# Swaps in a nanobody against a Hungatella XRE family regulator

The target is a DNA-binding XRE family transcriptional regulator from Hungatella.

Target sequence: MKKATFGGRVQERREELHYTQEALAEVLGLSYNFIVALEGDRKKPSIQTFTKLINVLDVSADWLLGIEPSEHRKEREERFKYIDEKIGDLSITAQDRILTVVETMINYETRMDAKRQEK

Starting nanobody, numbered sequentially rather than by an antibody scheme: DVQLVESGGGLVQAGGSLRLSCAASGFTISSYNMYWGRQAPGKGREWVSGIYRYDNLIAYASSVKGRFTISRDNAKNTLYLQMNNLKPEDTALYYCARTSDGYWGKGDLYWGQGTQVTVSS

The two are predicted to dock like this:
């Protein structure tokens, strides 16, 4: 990725999703001139605008800010992304059942680690 | 697997109407941002309309505002685009698309093969 700035990352993602600057402005409730300035790094968004941006552009806050996580964190997050998408594709009842099993396993593993630490 | 299958395209006179459907499988459409795009011959892809999870926002490209209406039927897991007062400039391959949430990085973009809309003068 060649975009080194916040505005550059906004532009890159906007184009990948096939928005014009006018369309993105419309979706965000902002002026066209603000979007042009934002992509040119001449203006910064409010926290409220930033929140809309990450949701509309379907990007993580860290990606839009240009923050790279560690390699281990990145790998774990990619696995969770895959799992979350697969669970989200199921019925609500199936999602609840799966998450309940996961929570139970986490609780068990947490108790086992605590016992090992006592020794 | 994520699958999007568009239908409802065809040949229509200028001023006419069509209703496009996008049947989704492998995911629940209410859980994702969904949009319609189009690609005219020799042109790049153009965003047309979107329905967003954030505040249940619905938005349209200026070229179609007032003529097109996006909607969804969650029970049928289907996205719709009602197109009224069609113009020759609306002639394009219409596709629906979905993006994933971005945990780390950018959400994945999925789209279907599209359905052809041809508007004769």
């Amino acid at each position: 990725m060649k975009k080194a700035t916040f505005g550059g990352r906004v532009q890159e993602r906007r184009e990948e999703l096939h928005y014009t600057q006018e369309a993105l402005a419309e979706v965000l409730g902002l002026s066209y001139n603000f979007i042009v300035a934002l992509e040119g790094d001449r203006k910064k968004p409010s926290i409220q605008t930033f929140t809309k941006l990450i949701n509309v552009l379907d990007v993580s806050a860290d990606w839009l800010l240009g923050i790279e996580p560690s390699e281990h964190r990145k790998e774990r997050e990619e696995r969770f992304k895959y799992i979350d998408e697969k669970i989200g594709d199921l019925s609500i009842t199936a999602q609840d059942r799966i998450l309940t099993v996961v929570e139970t396993m986490i609780n068990y593993e947490t108790r086992m680690d605590a016992k090992r630490q006592e020794k | 697997d994520v699958q999007l299958v568009e239908s409802g395209g065809g040949l229509v006179q200028a001023g006419g109407s069509l209703r496009l459907s996008c049947a989704a499988s492998g995911f629940t459409i209410s859980s994702y941002n969904m949009y319609w795009g189009r690609q005219a011959p020799g042109k790049g892809r153009e965003w047309v309309s979107g329905i967003y999870r954030y505040d249940n926002l619905i938005a349209y490209a200026s070229s179609v505002k007032g003529r097109f209406t996006i909607s969804r039927d969650n029970a049928k897991n289907t996205l719709y685009l009602q197109m009224n007062n069609l113009k020759p400039e609306d002639t394009a391959l219409y596709y629906c698309a979905r993006t994933s949430d971005g945990y780390w990085g950018k959400g994945d973009l999925y789209w279907g093969q599209g359905t052809q809309v041809t508007v004769s003068s």

Every structure here, and every verdict on whether a swap helps or harms binding, is computed rather than measured.

## p.Tyr35Phe/p.Thr99Lys

What does p.Tyr35Phe/p.Thr99Lys mean for binding?

Result: Reduced binding is predicted, so the starting design remains the incumbent. In the binder, CDR1 Tyr35 grazes target Leu17, while CDR3 Thr99 hydrogen-bonds to and rests against target Asp58. Lysine might seem suited to that acid, but the candidate cannot be placed reliably, and neither swap can be singled out.

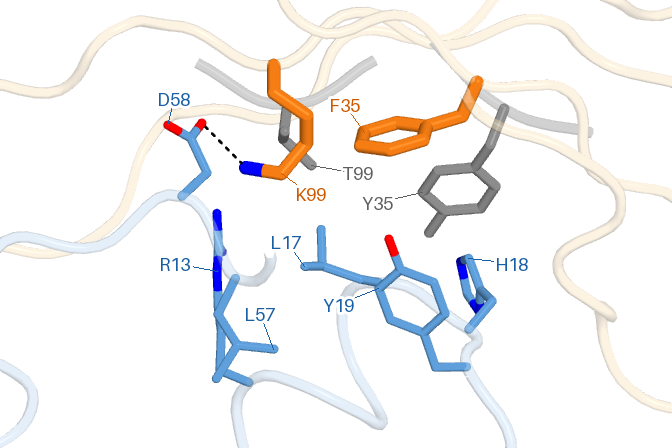
The p.Tyr35Phe/p.Thr99Lys swaps, old side chains gray and new ones orange, with target residues including Leu17 and Asp58 in blue. Throughout, dashed lines are the polar contacts of just the one model drawn; some don't hold up in repeat predictions, and the text doesn't count them.

## p.Gly26Ala/p.Asn33Phe

How does predicted affinity change with p.Gly26Ala/p.Asn33Phe?

Result: It falls sharply. In CDR1, Gly26 has no stable contact, but Asn33 hydrogen-bonds to target Asp58 and the backbone of target Asn55. Phenylalanine's side chain can make neither bond, a plausible cause, though no dependable model of this complex emerges.

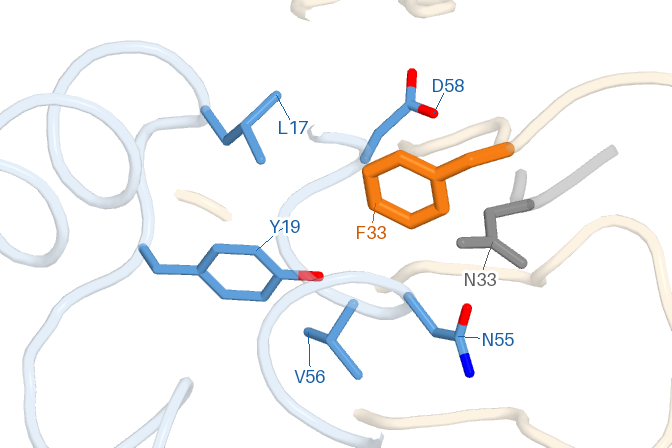
The p.Asn33Phe swap with target Asn55, Val56 and Asp58.

## p.Asp101His/p.Trp104Tyr

What impact does p.Asp101His/p.Trp104Tyr have on binding strength?

Result: Modelled strength increases, and this candidate becomes the incumbent. In CDR3, Asp101 sits near the like-charged target Asp58, whereas histidine lightly brushes target Lys81, Asp84 and Glu85. Tyr104 keeps tryptophan's contacts with target Asp62 and Pro69, trades Glu77 for Trp63, and hydrogen-bonds to Glu68. Reduced repulsion, the new bond or both may outweigh binder Tyr52's lost packing against target Tyr19.

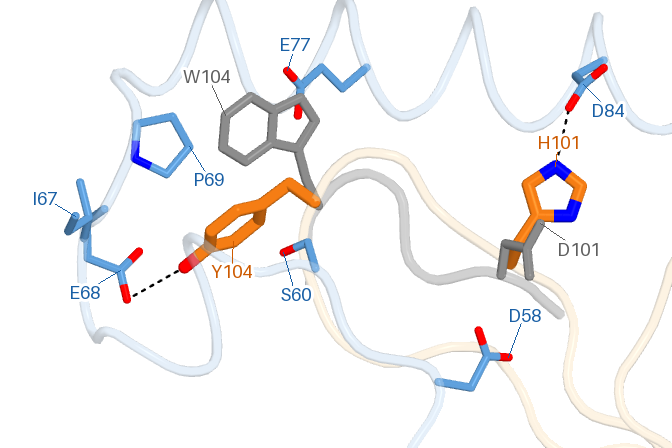
The p.Asp101His/p.Trp104Tyr swaps with target Asp58, Glu68 and Pro69.

## p.Tyr52Phe

Were the binder to carry p.Tyr52Phe, how would it fare?

Result: It is predicted to be on par with the incumbent, which stays. This CDR2 ring loses its hydrogen bond to target Tyr19 but still lies against target Val27 and Val56, suggesting that the hydroxyl is dispensable.

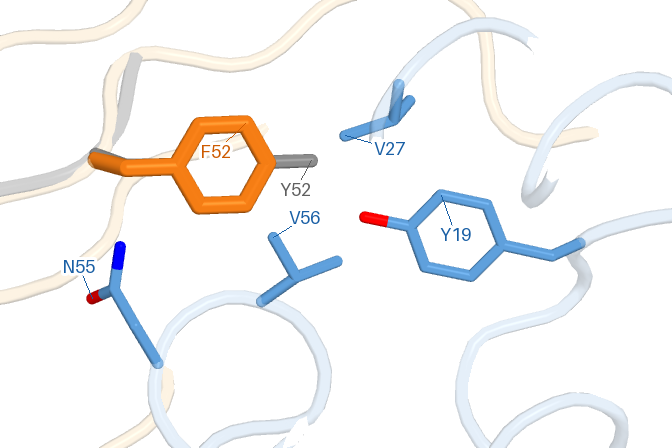
The p.Tyr52Phe swap with target Tyr19, Val27 and Val56.

## p.Asn33Trp/p.Lys106Tyr

How should p.Asn33Trp/p.Lys106Tyr rank against the incumbent?

Result: Far below it in predicted binding. CDR3 Lys106 forms salt bridges with target Glu12 and Glu16 and lies along Arg13, Val59 and Trp63. Tyrosine removes that charge, while bulky tryptophan replaces the CDR1 asparagine bonded to target Asn55's backbone. Either could explain why no trustworthy arrangement is found.

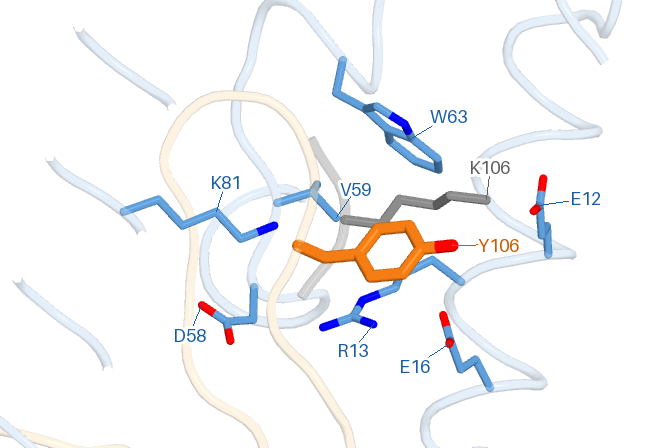
The p.Lys106Tyr swap with target Glu12, Glu16 and Trp63.

## p.Tyr32Arg/p.Ala59Met

What is the binding consequence of p.Tyr32Arg/p.Ala59Met?

Result: Greatly reduced binding is predicted. CDR1 Tyr32 only skims target Glu85, and CDR2 Ala59 sits against target Val27. Methionine may be too large there, but without a reliable structure, arginine's role cannot be excluded.

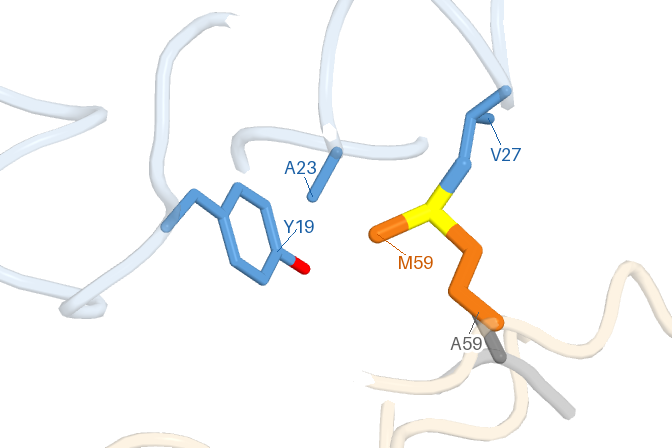
The p.Ala59Met swap with target Tyr19, Ala23 and Val27.

## p.Tyr32Leu/p.Tyr52Arg

What happens to predicted affinity with p.Tyr32Leu/p.Tyr52Arg?

Result: It drops steeply, and the complex cannot be modelled with confidence. Arginine puts a charge where the binder's Tyr52 ring covers target Val27 and Val56, probably a poor match for that nonpolar patch. Replacing binder Tyr32, despite its faint contact with target Glu85, may also cost something.

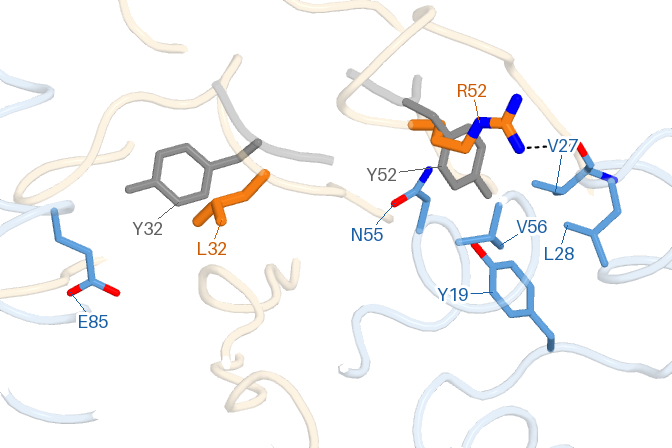
The p.Tyr32Leu/p.Tyr52Arg swaps with target Val27, Val56 and Glu85.

## p.Asp55Glu/p.Tyr103Phe

How does p.Asp55Glu/p.Tyr103Phe affect binding strength?

Result: Computed strength increases, and both swaps are carried forward. CDR2 position 55 has no lasting contact with either side chain. The CDR3 ring at 103 keeps target Phe80 and shifts from Lys81 to Glu77. Binder Tyr54 also gains packing against target Thr51 and Lys52, as does binder Tyr104 against target Glu77. The interface may settle more snugly, though neither swap is tested alone.

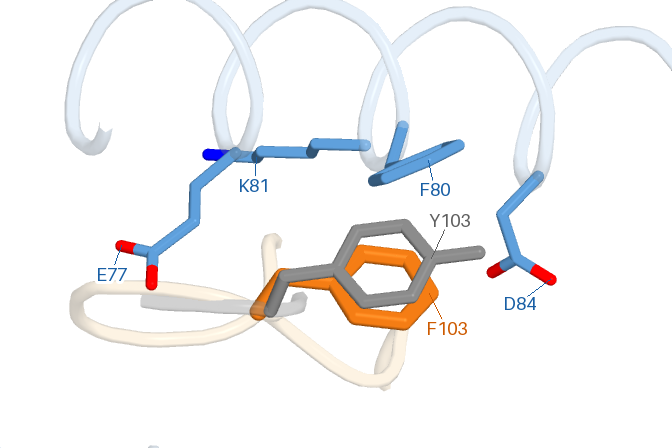
The p.Tyr103Phe swap with target Glu77, Phe80 and Lys81.

## p.Phe103Ser

How would a binder carrying p.Phe103Ser fare?

Result: Likely worse than the incumbent. Serine still meets target Glu77 but loses Phe80, and binder Tyr104 slips off that same glutamate. The small side chain apparently offers nothing to replace the ring's packing.

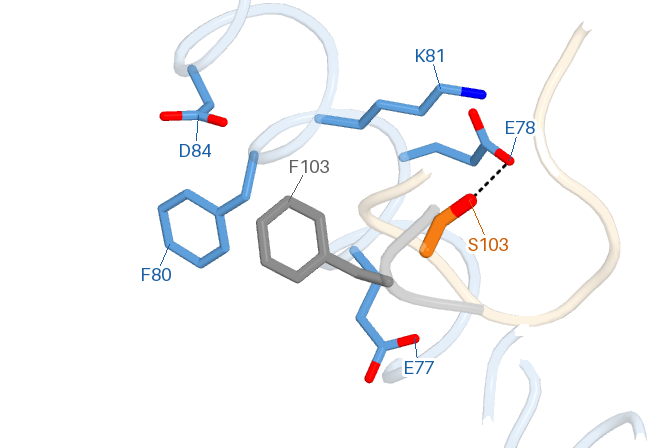
The p.Phe103Ser swap with target Glu77 and Phe80.

## p.Gly26Asn/p.Leu57Gly

Where does p.Gly26Asn/p.Leu57Gly rank?

Result: Below the incumbent in predicted binding. CDR1 position 26 loses its faint contact with target Gly88 and Asp89, CDR2 position 57 no longer covers target Val27, and binder Tyr104 leaves target Glu77. Lost leucine packing is a plausible cause, but it is not isolated.

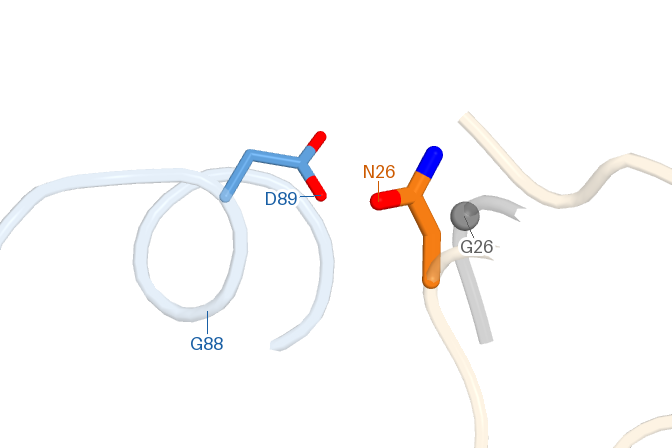
The p.Gly26Asn swap with target Gly88 and Asp89.

## p.Tyr54Ile/p.Gly102Leu

What follows for binding from p.Tyr54Ile/p.Gly102Leu?

Result: Much weaker binding is predicted. In CDR2, Ile54 keeps target Asn55 but loses Thr51 and Lys52. In CDR3, Leu102 meets target Lys81 where glycine grazes Ser60, and binder Tyr104 moves from target Glu77 to Lys74. Lost packing or a displaced loop could be responsible.

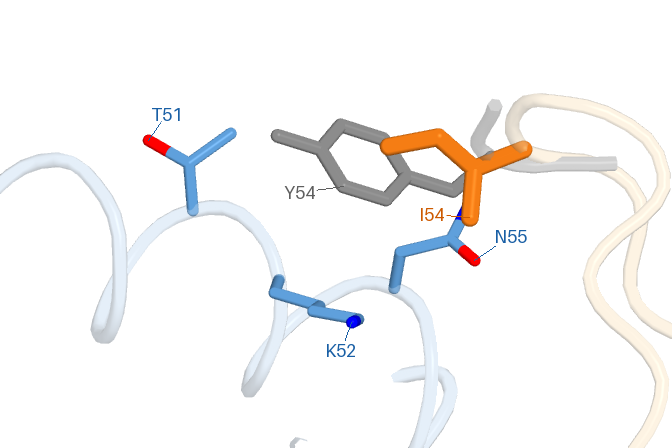
The p.Tyr54Ile swap with target Thr51, Lys52 and Asn55.

## p.Tyr54Ala/p.Ser100Tyr

How does predicted affinity respond to p.Tyr54Ala/p.Ser100Tyr?

Result: It falls a long way. Binder Ala54 gives up target Thr51 and Lys52, and binder Tyr104 loses target Glu77. In CDR3, Tyr100 makes a backbone hydrogen bond to target Asp58, which serine only brushes, and binder His101 gains target Val59 and Ser60. With gains alongside losses, the contacts do not explain so large a fall.

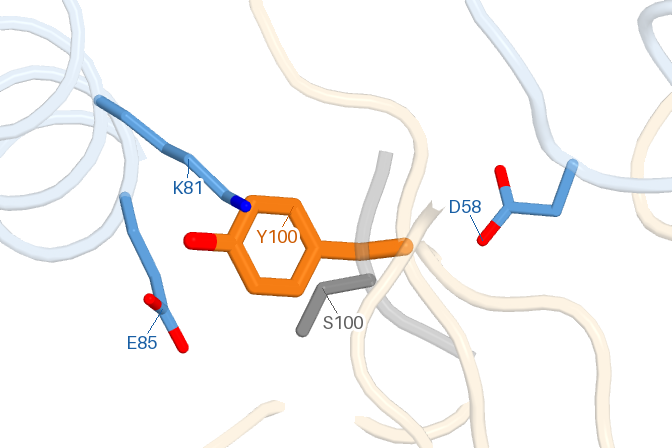
The p.Ser100Tyr swap with target Asp58, Lys81 and Glu85.

## p.Tyr54Ile/p.Phe103Arg

What does p.Tyr54Ile/p.Phe103Arg do to binding strength?

Result: Modelled strength is essentially unaffected, and the incumbent stays. Binder Ile54 again loses target Thr51 and Lys52, while Arg103 exchanges packing against target Glu77 and Phe80 for a salt bridge with Asp84. Either the bridge compensates, or isoleucine costs little, which would implicate Leu102 in the earlier pairing.

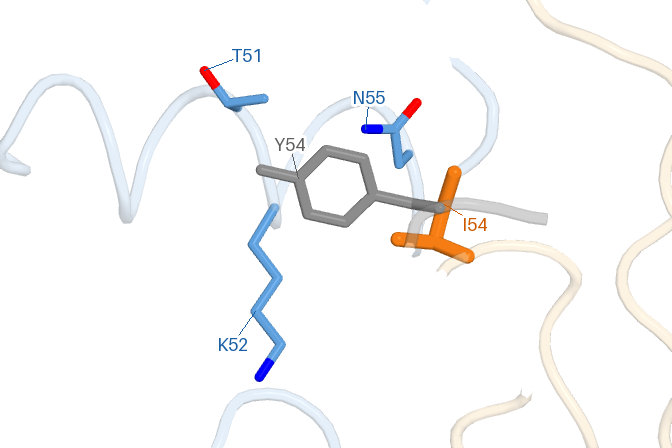
The p.Tyr54Ile swap beside target Thr51, Lys52 and Asn55.

## p.Asn33Ser/p.Gly102Glu

Were the binder to carry p.Asn33Ser/p.Gly102Glu, how would it compare?

Result: Likely far worse than the incumbent. Binder Ser33 loses asparagine's hydrogen bonds to target Asn55 and Asp58, and binder Tyr104 parts from target Glu77. Glu102 forms a salt bridge with target Lys81, showing that a new charge pair does not guarantee a better prediction.

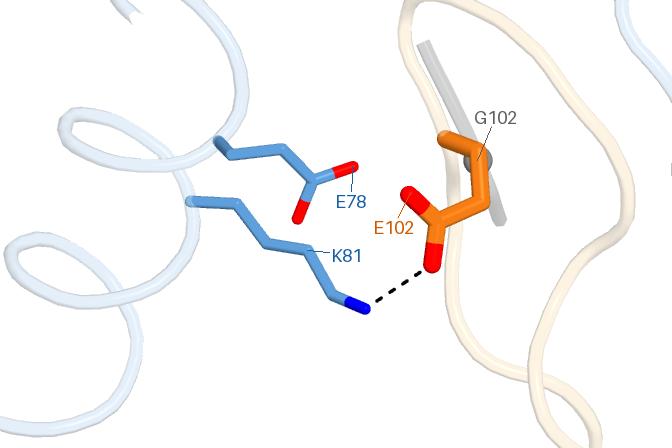
The p.Gly102Glu swap with target Glu78 and Lys81.

## p.Thr99Leu

How should p.Thr99Leu be ranked?

Result: Below the incumbent in computed binding. Leucine still touches target Asp58 and adds Leu17, but loses threonine's hydrogen bond to the aspartate. That bond appears to be worth more than extra nonpolar contact at this CDR3 position.

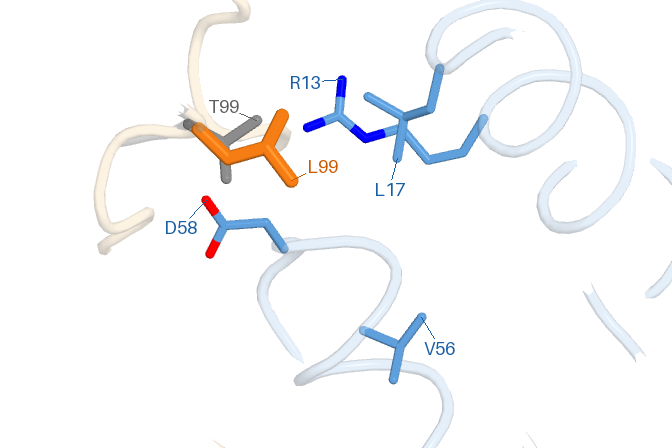
The p.Thr99Leu swap with target Leu17 and Asp58.

## p.Gly102Pro

What does p.Gly102Pro mean for binding?

Result: Enhanced binding is predicted, making this the incumbent. Proline rests on target Val59, where glycine only skims Ser60. Neighbouring binder His101 gains packing against target Ile54 and Asp58 and a hydrogen bond to the latter, although binder Tyr104 loses target Glu77. Proline restricts the backbone and may hold CDR3 in a useful shape, as leucine and glutamate would not.

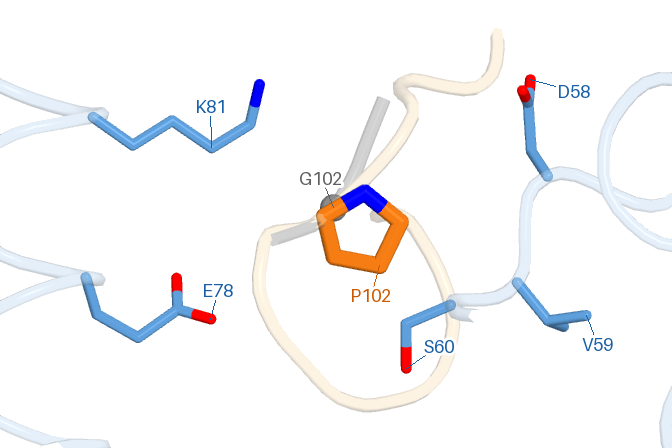
The p.Gly102Pro swap with target Asp58, Val59 and Ser60.

## p.Ser100Gly/p.Pro102Gly

How does predicted affinity change with p.Ser100Gly/p.Pro102Gly?

Result: It falls sharply. Binder Gly100 gains a backbone hydrogen bond to target Asp58, but position 102 loses target Val59. Binder His101 stops packing against target Ile54 and Asp58, and binder Asn33 loses its bond to that aspartate. Undoing the proline probably explains part of the fall, and a second glycine may loosen CDR3 further.

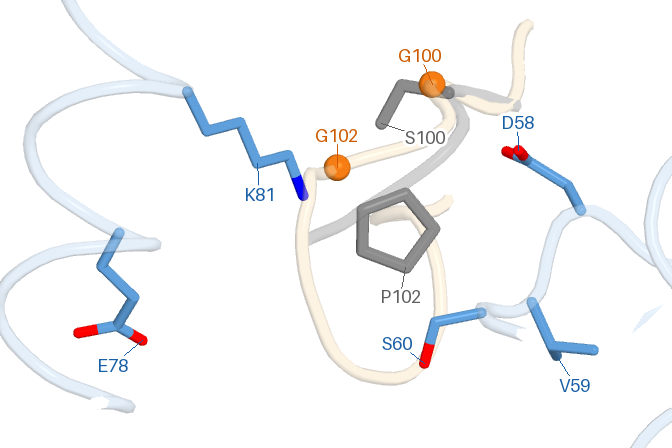
The p.Ser100Gly/p.Pro102Gly swaps with target Asp58, Val59 and Ser60.

## The design carrying p.Asp55Glu/p.Asp101His/p.Gly102Pro/p.Tyr103Phe/p.Trp104Tyr

This is the best design overall. It ranks far above the start in predicted binding, and its interface is modelled with moderate confidence.

Final sequence: DVQLVESGGGLVQAGGSLRLSCAASGFTISSYNMYWGRQAPGKGREWVSGIYRYENLIAYASSVKGRFTISRDNAKNTLYLQMNNLKPEDTALYYCARTSHPFYGKGDLYWGQGTQVTVSS

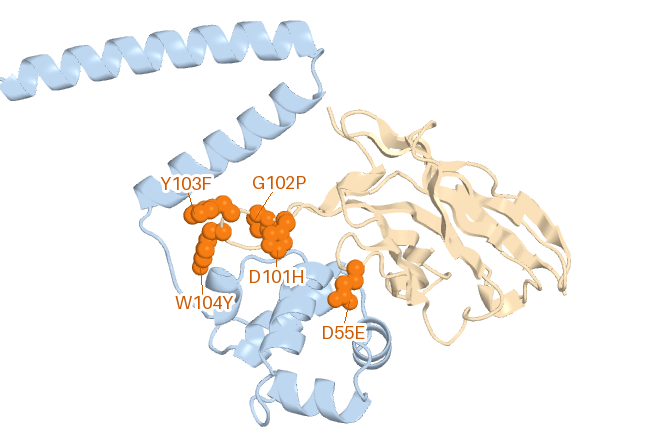
The whole final complex, target pale blue and binder pale orange, with side chains that differ from the start as orange spheres.

What does this target want from a binder?

The predictions favor polar partners around target Asp58: hydrogen bonds from binder Asn33, Thr99 and His101, and a salt bridge from Arg53. Further along CDR3, they favor proline at 102 and a substantial side chain at 103, with phenylalanine preferred to serine. Tyr104 bonds to target Glu68, Lys106 pairs with target Glu12 and Glu16, and Gly105 and Gly107 make backbone bonds to target Ser60 and Asp58.

Around target Val27, the models favor nonpolar cover from binder Trp47, Leu57, Ala59 and an aromatic ring at 52, with or without its hydroxyl.

The predictions disfavor trading Thr99's hydrogen bond for bulk or shrinking position 103 to serine. Less certainly, since these swaps come in pairs, they argue against an acid at 101, replacing Asn33 or Lys106, putting a charge at 52, stripping Leu57, enlarging Ala59, and placing leucine or glutamate at 102.